Client: The target is a PKD domain-containing protein from Microbacteriaceae, and the sequence may be one domain of it.
Target: MTVVTLADIARFRPAPGIQRMEPDGWVVVGLPANIYSIVDTQIVAGELLGQSADVRFTPVAWQWNYGDGTAATLPTRGGTWAALGLREFDATPTSHSYQRAGSYTIRLSIVYRAEYRIAQGPFTPIAGTITLPANELHIIASGAKTVLVDRDCTVAPRGPGC
The binder is an antibody Fv, numbered sequentially along each chain.
Starting VH and VL: VH: QVQLKESGPGLVQPSQTLSLTCTVSGFRLPLNPINWVRQATGRGLEWMGGVQVDGEIDYNSALKSRLTITRDTSKSQVFLKMHSLQSEDTATYYCARNGQRRGDWIWGMDAWGQGTTVTVSS VL: DIQMTQSPASLSASLGETVTIECRASEDINNFLAWYQQKPGKSPQLLIYNANKLHTGVPSRFSGSGSGTQYSLKINSLQSEDVASYFCQHITVDTSTFGGGTKLELK

Structure prediction before any mutation:
């Protein structure tokens, strides 16, 4: 009985997930910044064991590193405040609050389970998971007073205070 | 303070539809998912389904064909309807929320209602 | 669907003892696991979330550990108020599965 492993599908890769945030690129110290991802289940075609095959990648966990010494593993991709039916600066399932002003790099890795099928047969689970990085976010966290005095929104429409 | 309270009939006949209401207070309703969980006497806990922050509804696959969960955020209420009741549906029914702490989610049900006992007479 | 197998189903122990309750998942659940205590006639109460994080107000004699498919709840120095049923739970945004429970009694 041939058992397909993660090594056997090494040439199959989903498109990278994307993280985004609101507000875009900036954070008010002490308030939730809504950090979320855009990622879905994907089917990737290729060859496996000499035959046409598909691998289905399903995201199952989100590993965020917030660049402030904290990290979280979360069970959801999140969403915008609007999509969640929430107000700006409400906490979301994937939001984060920074406690100090500064510049931070937010890193995300997405954990996928994989399933394969040969030709158009049924999908069979593959043991284990695959963790793949998304883009980085580079952000500025500022106190509320700094936000009020520092922005020309026509020049930096995504900046603090805009 | 956070509170959840279940209400509905205590006694229902077989084949009828159960209607329960979960009324919440101490938090604004779309901020937290709300779940229904039941427990037959002397038995374990069974997750029935829940409503997510965005209003999407998820069901236990074993119960899905008989369940409807809805939410009314303006009334701070979540509703459960379950059709075709049988004696094995006799249980205490709870609503519970996934919690938050200082703007971060807790992936656990940190507040539960007191439960309401429903008996399906046979 | 993910199955949660909890053991033992019942447990007797003396005051002051350390007890351990096990929970096994049918697949890797990425530490998305909670533990609950339920006293007779009462609603469940959260003890541990994210496999090993102590919920507010829970005595420090409770601790959670594990990863992947194997998780444990540990009660150090058993107290009389710890007599209860205990449940593990896998929880994500859209699904939840409870273990079968463990009834803890004093000898």
Everything we say about structures and outcomes is a model's prediction; none of it has been measured. First, would you expect VH R28Y with VL F32K to help this binder engage the target?

Consultant: No, the pair is predicted to hinder engagement badly, so the starting sequence remains the working design. VH R28, in CDR-H1, forms a salt bridge with target D90 and lies along target R87, despite the like charge there. VL F32, in CDR-L1, sits against A61, T73, L74 and P75. With both mutations, the model can't place the binder reliably. A likely reason is charge: tyrosine can't replace the salt bridge, and lysine brings a charge to a largely nonpolar patch. The two effects can't be separated.

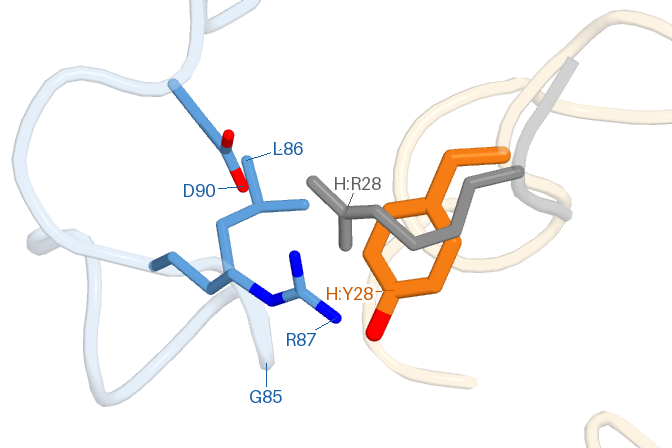
VH R28Y laid onto the earlier design's pose, near target G85, L86, R87 and D90, with the old side chain gray, the new one orange and the target blue. Here and below, any dashes link polar atoms that lie close in one sampled model; only those that persist from model to model count as bonds in the text.

Client: Does VH L31I with VL V93E cost us anything in predicted binding to the target?

Consultant: No, it is predicted to gain binding, and both mutations carry forward. VH L31, in CDR-H1, rests against target D90; I31 only grazes L86, D90 and A91. VL V93, in CDR-L3, touches target T76, and E93 keeps that contact while adding a hydrogen bond to the same residue. The new bond probably matters more than the lighter touch at VH 31, since valine's side chain can't hydrogen-bond. Still, the mutations arrive together, so that is an inference.

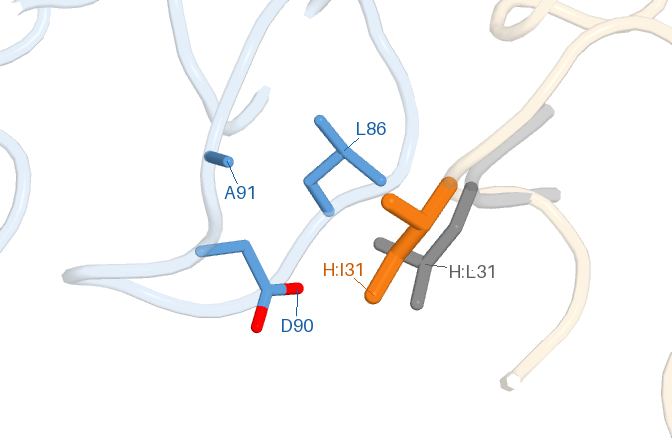
VH L31I beside target L86, D90 and A91.

Client: I'd like to know whether the VH W107Y plus VL F32A variant loses or gains predicted affinity relative to the working design.

Consultant: It is predicted to lose a great deal of affinity, and the working design stays as it is. VH W107, in CDR-H3, lies over target P75 and T76, next to the patch that VL F32 covers. The variant has no dependable predicted pose, so there are no new contacts to compare. Alanine is probably too small to fill the space phenylalanine occupies against A61, T73, L74 and P75. How much W107Y contributes is unclear.

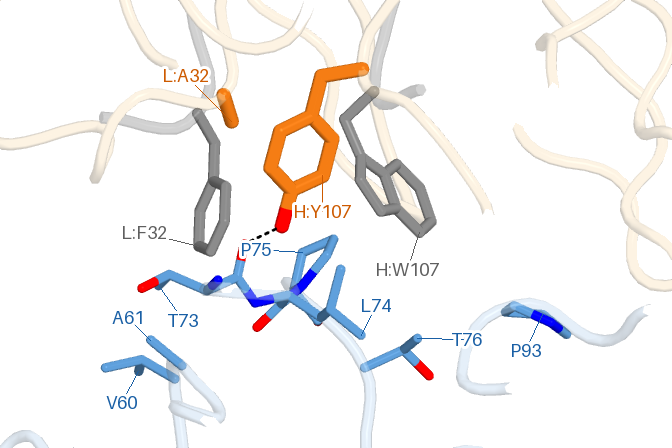
VH W107Y and VL F32A around target V60, A61, T73, L74, P75, T76 and P93.

Client: Following VH P30L and VH G103P, how does the binder compare with the working design?

Consultant: It is predicted to bind far worse, so neither mutation is kept. P30, in CDR-H1, sits against target L86. G103, in CDR-H3, uses its own backbone to hydrogen-bond target S95. The variant's placement is too uncertain to read contacts from. Proline is much stiffer than glycine, so G103P may disturb the loop that makes the S95 bond. P30L swaps one nonpolar residue for another, and its share of the loss is unknown.

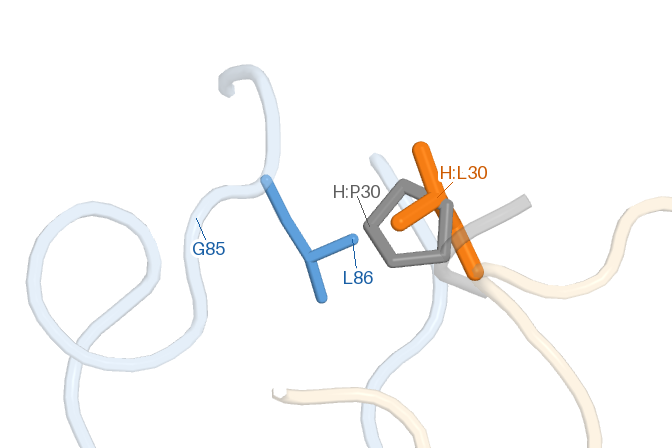
VH P30L near target G85 and L86.

Client: Would you expect VH D54Y with VH G103D to help engagement?

Consultant: No, the prediction is a large setback, and the working design is unchanged. D54, in CDR-H2, rests against target L84. Y54 keeps L84, reaches G78 and G79, and hydrogen-bonds the backbone of G78. D103, though, has no steady contact with the target, so the S95 bond goes. The whole pose also shifts: VH I31 now meets L86 and VL E93 pairs with R77, but VH R28 loses R87, while P30 and V53 lose L86. Tyrosine's bulk may be what forces the shift, though G103D could share the blame.

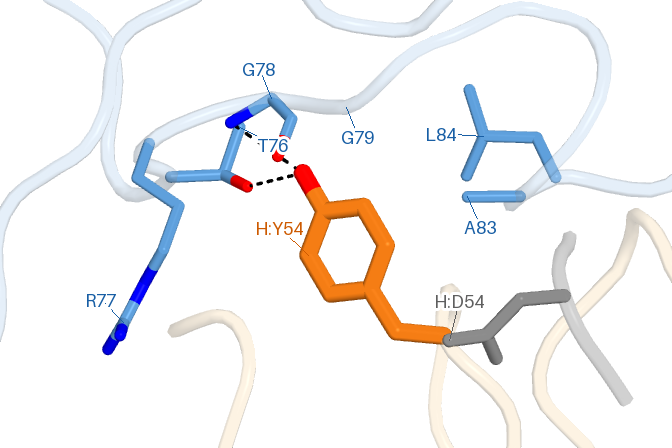
VH D54Y near target T76, R77, G78, G79, A83 and L84.

Client: Does VH D104Y with VL F32Y cost us anything in predicted binding?

Consultant: Yes, much of the binding is predicted to be lost, and the working design stands. VH D104, in CDR-H3, hydrogen-bonds target H96, while VL F32 still covers A61, T73, L74 and P75. The variant can't be placed with confidence. F32Y adds only a hydroxyl to the ring, so one possible reason is that a polar group is unwelcome in that largely nonpolar patch. Losing the aspartate at VH 104 is an equally open explanation.

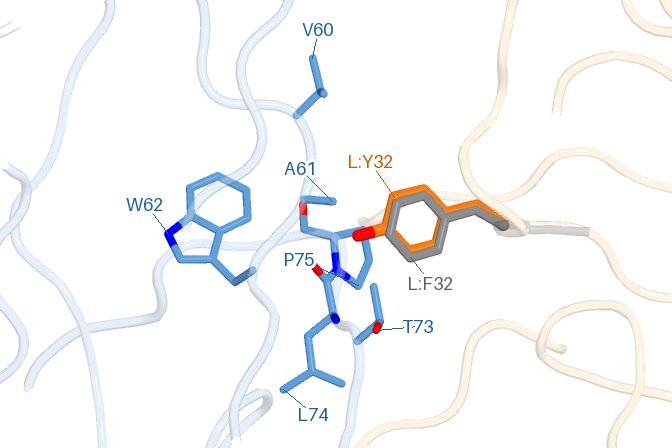
VL F32Y laid onto the earlier design's pose, near target V60, A61, W62, T73, L74 and P75.

Client: Does the VH D54E plus VL E27K variant lose or gain predicted affinity?

Consultant: It is predicted to lose affinity heavily, so the working design remains. The contacts don't explain why. VH E54 still rests against target L84, just as D54 does, and the acidic charge is preserved. VL position 27, in CDR-L1, has no steady contact with the target either before or after, even though its charge reverses. Neither mutation can be singled out.

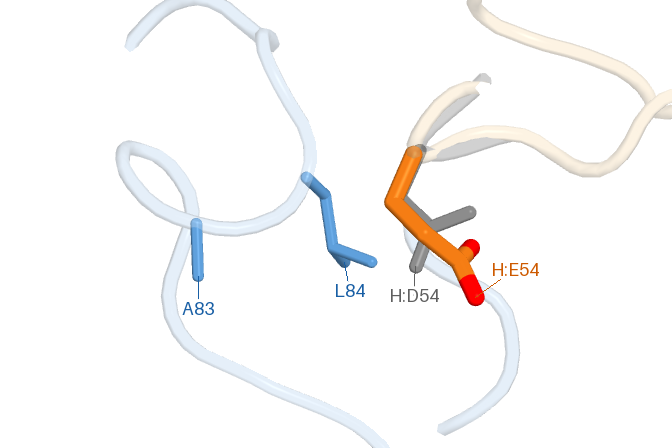
VH D54E near target A83 and L84.

Client: Following VH V53E and VL D28W, how does the binder compare?

Consultant: It is predicted to bind far worse, and neither mutation is adopted. VH V53, in CDR-H2, sits against target L86 and P93. VL D28, in CDR-L1, has no steady target contact. The variant yields no trustworthy pose. The likelier problem is V53E, which sets a charged side chain against two nonpolar residues, but a bulky tryptophan at VL 28 can't be ruled out.

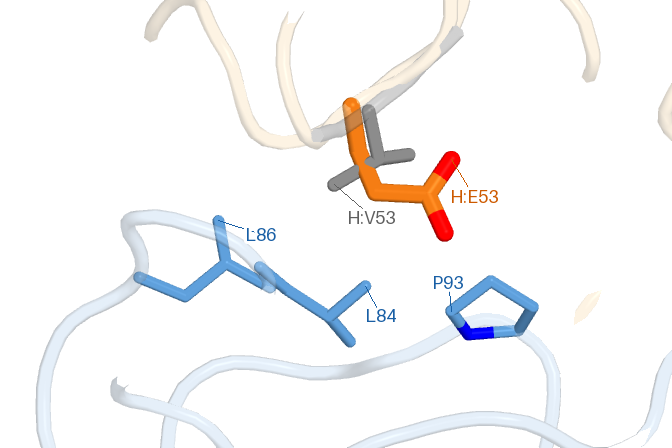
VH V53E near target L84, L86 and P93.

Client: Would you expect VH D54I with VH R102L to help?

Consultant: No, engagement is predicted to suffer badly, and the working design holds its place. D54 rests against target L84, and R102, in CDR-H3, hydrogen-bonds target S97 through its backbone. The model doesn't settle on a reliable position for the variant. The contacts give no clear reason: isoleucine might be expected to suit L84, and leucine still has a backbone at 102. Both mutations do remove a charge, which may matter.

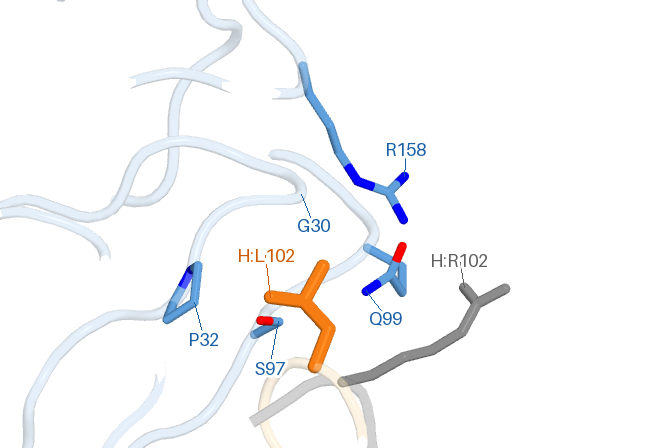
VH R102L near target G30, P32, S97, Q99 and R158.

Client: Does VL D28Q with VL N30S cost us anything?

Consultant: Yes, binding is predicted to be lost, though less severely than in the earlier setbacks. The working design is kept. Both positions are in CDR-L1. Q28 gains only a glancing touch on target T129, where D28 has no steady contact. N30 lightly touches V60, A61, V111 and T129; S30 lightly touches A61 and T73. Serine is shorter than asparagine, which may explain the reduced reach, but the contacts are weak on both sides of the comparison.

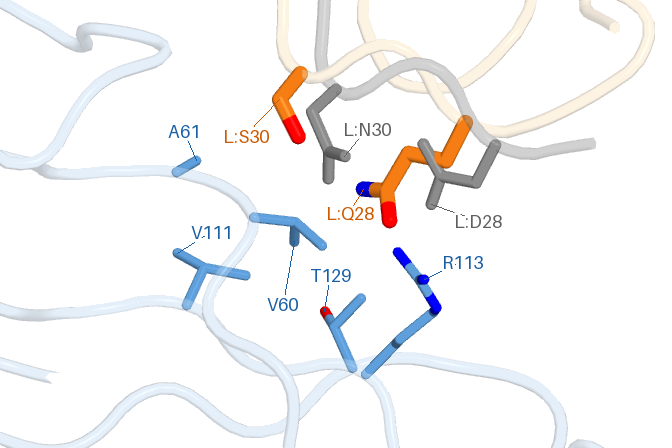
VL N30S and VL D28Q near target V60, A61, V111, R113 and T129.

Client: Does VH D54Y with VH Q100F lose or gain predicted affinity?

Consultant: It is predicted to lose a great deal, so the working design doesn't change. F100, in CDR-H3, sits more firmly on target A91 and T92 than Q100 does, and Y54 again reaches R77, G78 and G79 while keeping L84. Yet the pose shifts as it does with D54Y and G103D, and VH R28, P30 and V53 lose the same contacts. Because D54Y is common to both variants, its bulk is the leading suspect, though it is never tested alone.

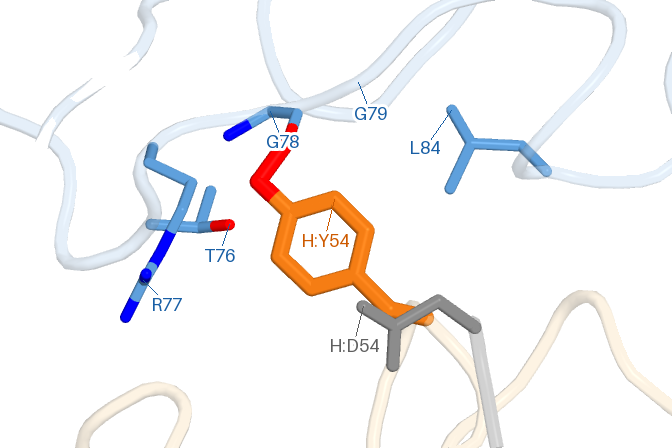
VH D54Y near target T76, R77, G78, G79 and L84, with the old binder laid onto the new pose.

Client: Following VH W105M and VL D28Y, how does the binder compare?

Consultant: It is predicted to bind better, and both mutations join the working design. VH W105, in CDR-H3, covers target T92 and P93; M105 keeps only P93. VL Y28 now sits against G128, where D28 has no steady contact. Elsewhere, VL N30 settles on V60, and the side chain of VL N50 hydrogen-bonds the backbone of T73. Tyrosine's larger side chain may help by adding contact at VL 28, but the pair can't be split.

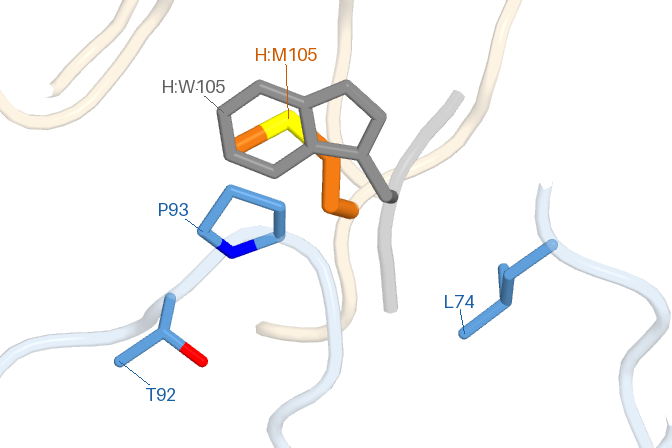
VH W105M near target L74, T92 and P93.

Client: Would you expect VH W107F with VL F32L to help?

Consultant: Yes, it is predicted to help, and both mutations carry forward. VH F107 touches target L74, P75, T76 and P93, whereas W107 in the working design touches only P75. VL L32 covers the same residues as F32. VL E93 now pairs with R77 in a salt bridge and also bonds to the backbones of P75 and R77. In exchange, VL N30 leaves V60 and VL T92 leaves P75. The added charge pairing is a plausible reason for the gain, though neither mutation is isolated.

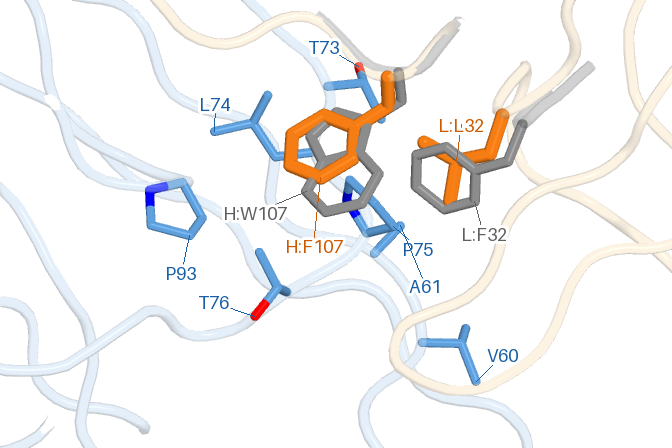
VL F32L and VH W107F around target V60, A61, T73, L74, P75, T76 and P93.

Client: Does VL L32F with VL E93V cost us anything?

Consultant: Yes, a large loss of binding is predicted, and the working design keeps L32 and E93. F32 touches the same target residues as L32. V93 keeps only its contact with T76, losing the hydrogen bonds and the salt bridge with R77. VL T92 regains P75, but VH F107 loses T76 and P93, and VL K53 loses its bond to the backbone of A71. Valine can't pair with a charge, so E93V is the more likely cause, though not a proven one.

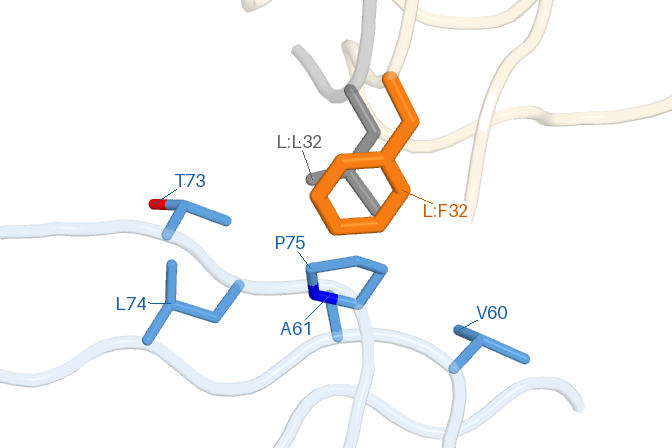
VL L32F near target V60, A61, T73, L74 and P75.

Client: Which design comes out on top overall?

Consultant: The working design with VH L31I, W105M and W107F and VL D28Y, F32L and V93E. It is predicted to bind far better than the start.
Final VH and VL: VH: QVQLKESGPGLVQPSQTLSLTCTVSGFRLPINPINWVRQATGRGLEWMGGVQVDGEIDYNSALKSRLTITRDTSKSQVFLKMHSLQSEDTATYYCARNGQRRGDMIFGMDAWGQGTTVTVSS VL: DIQMTQSPASLSASLGETVTIECRASEYINNLLAWYQQKPGKSPQLLIYNANKLHTGVPSRFSGSGSGTQYSLKINSLQSEDVASYFCQHITEDTSTFGGGTKLELK

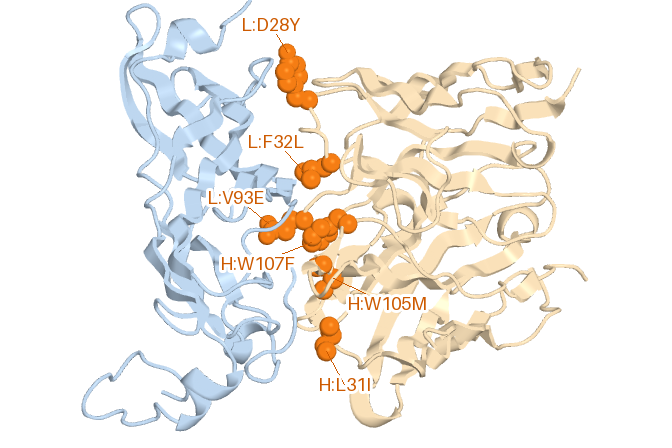
The whole final complex, with the target pale blue, the binder pale orange and the side chains that differ from the start shown as orange spheres.

Client: So what does this target want from a binder?

Consultant: The predictions favor matching side chains to two kinds of surface. Around target A61, T73, L74 and P75, they favor a nonpolar side chain of reasonable size at VL 32: leucine or phenylalanine, while variants with lysine, alanine or tyrosine fare badly. Beside it, VH 107 does well as phenylalanine. VH V53 and P30 meet L86, and a charge at VH 53 looks risky.

Charged and polar partners matter too. An acid at VL 93 suits T76 and R77, VH R28 pairs with D90, and VH D104 bonds to H96. VL N50 and K53 hold the target's backbone at T73 and A71. At VL 28, tyrosine appears in a favored pair, while glutamine and tryptophan appear only in losing ones.

Avoid disturbing VH D54: tyrosine, glutamate and isoleucine all accompany large predicted losses, not all of them explained. Treat VH G103 with similar care, since its backbone bonds to S95. Every variant here combines two mutations, so these are leanings to test one at a time.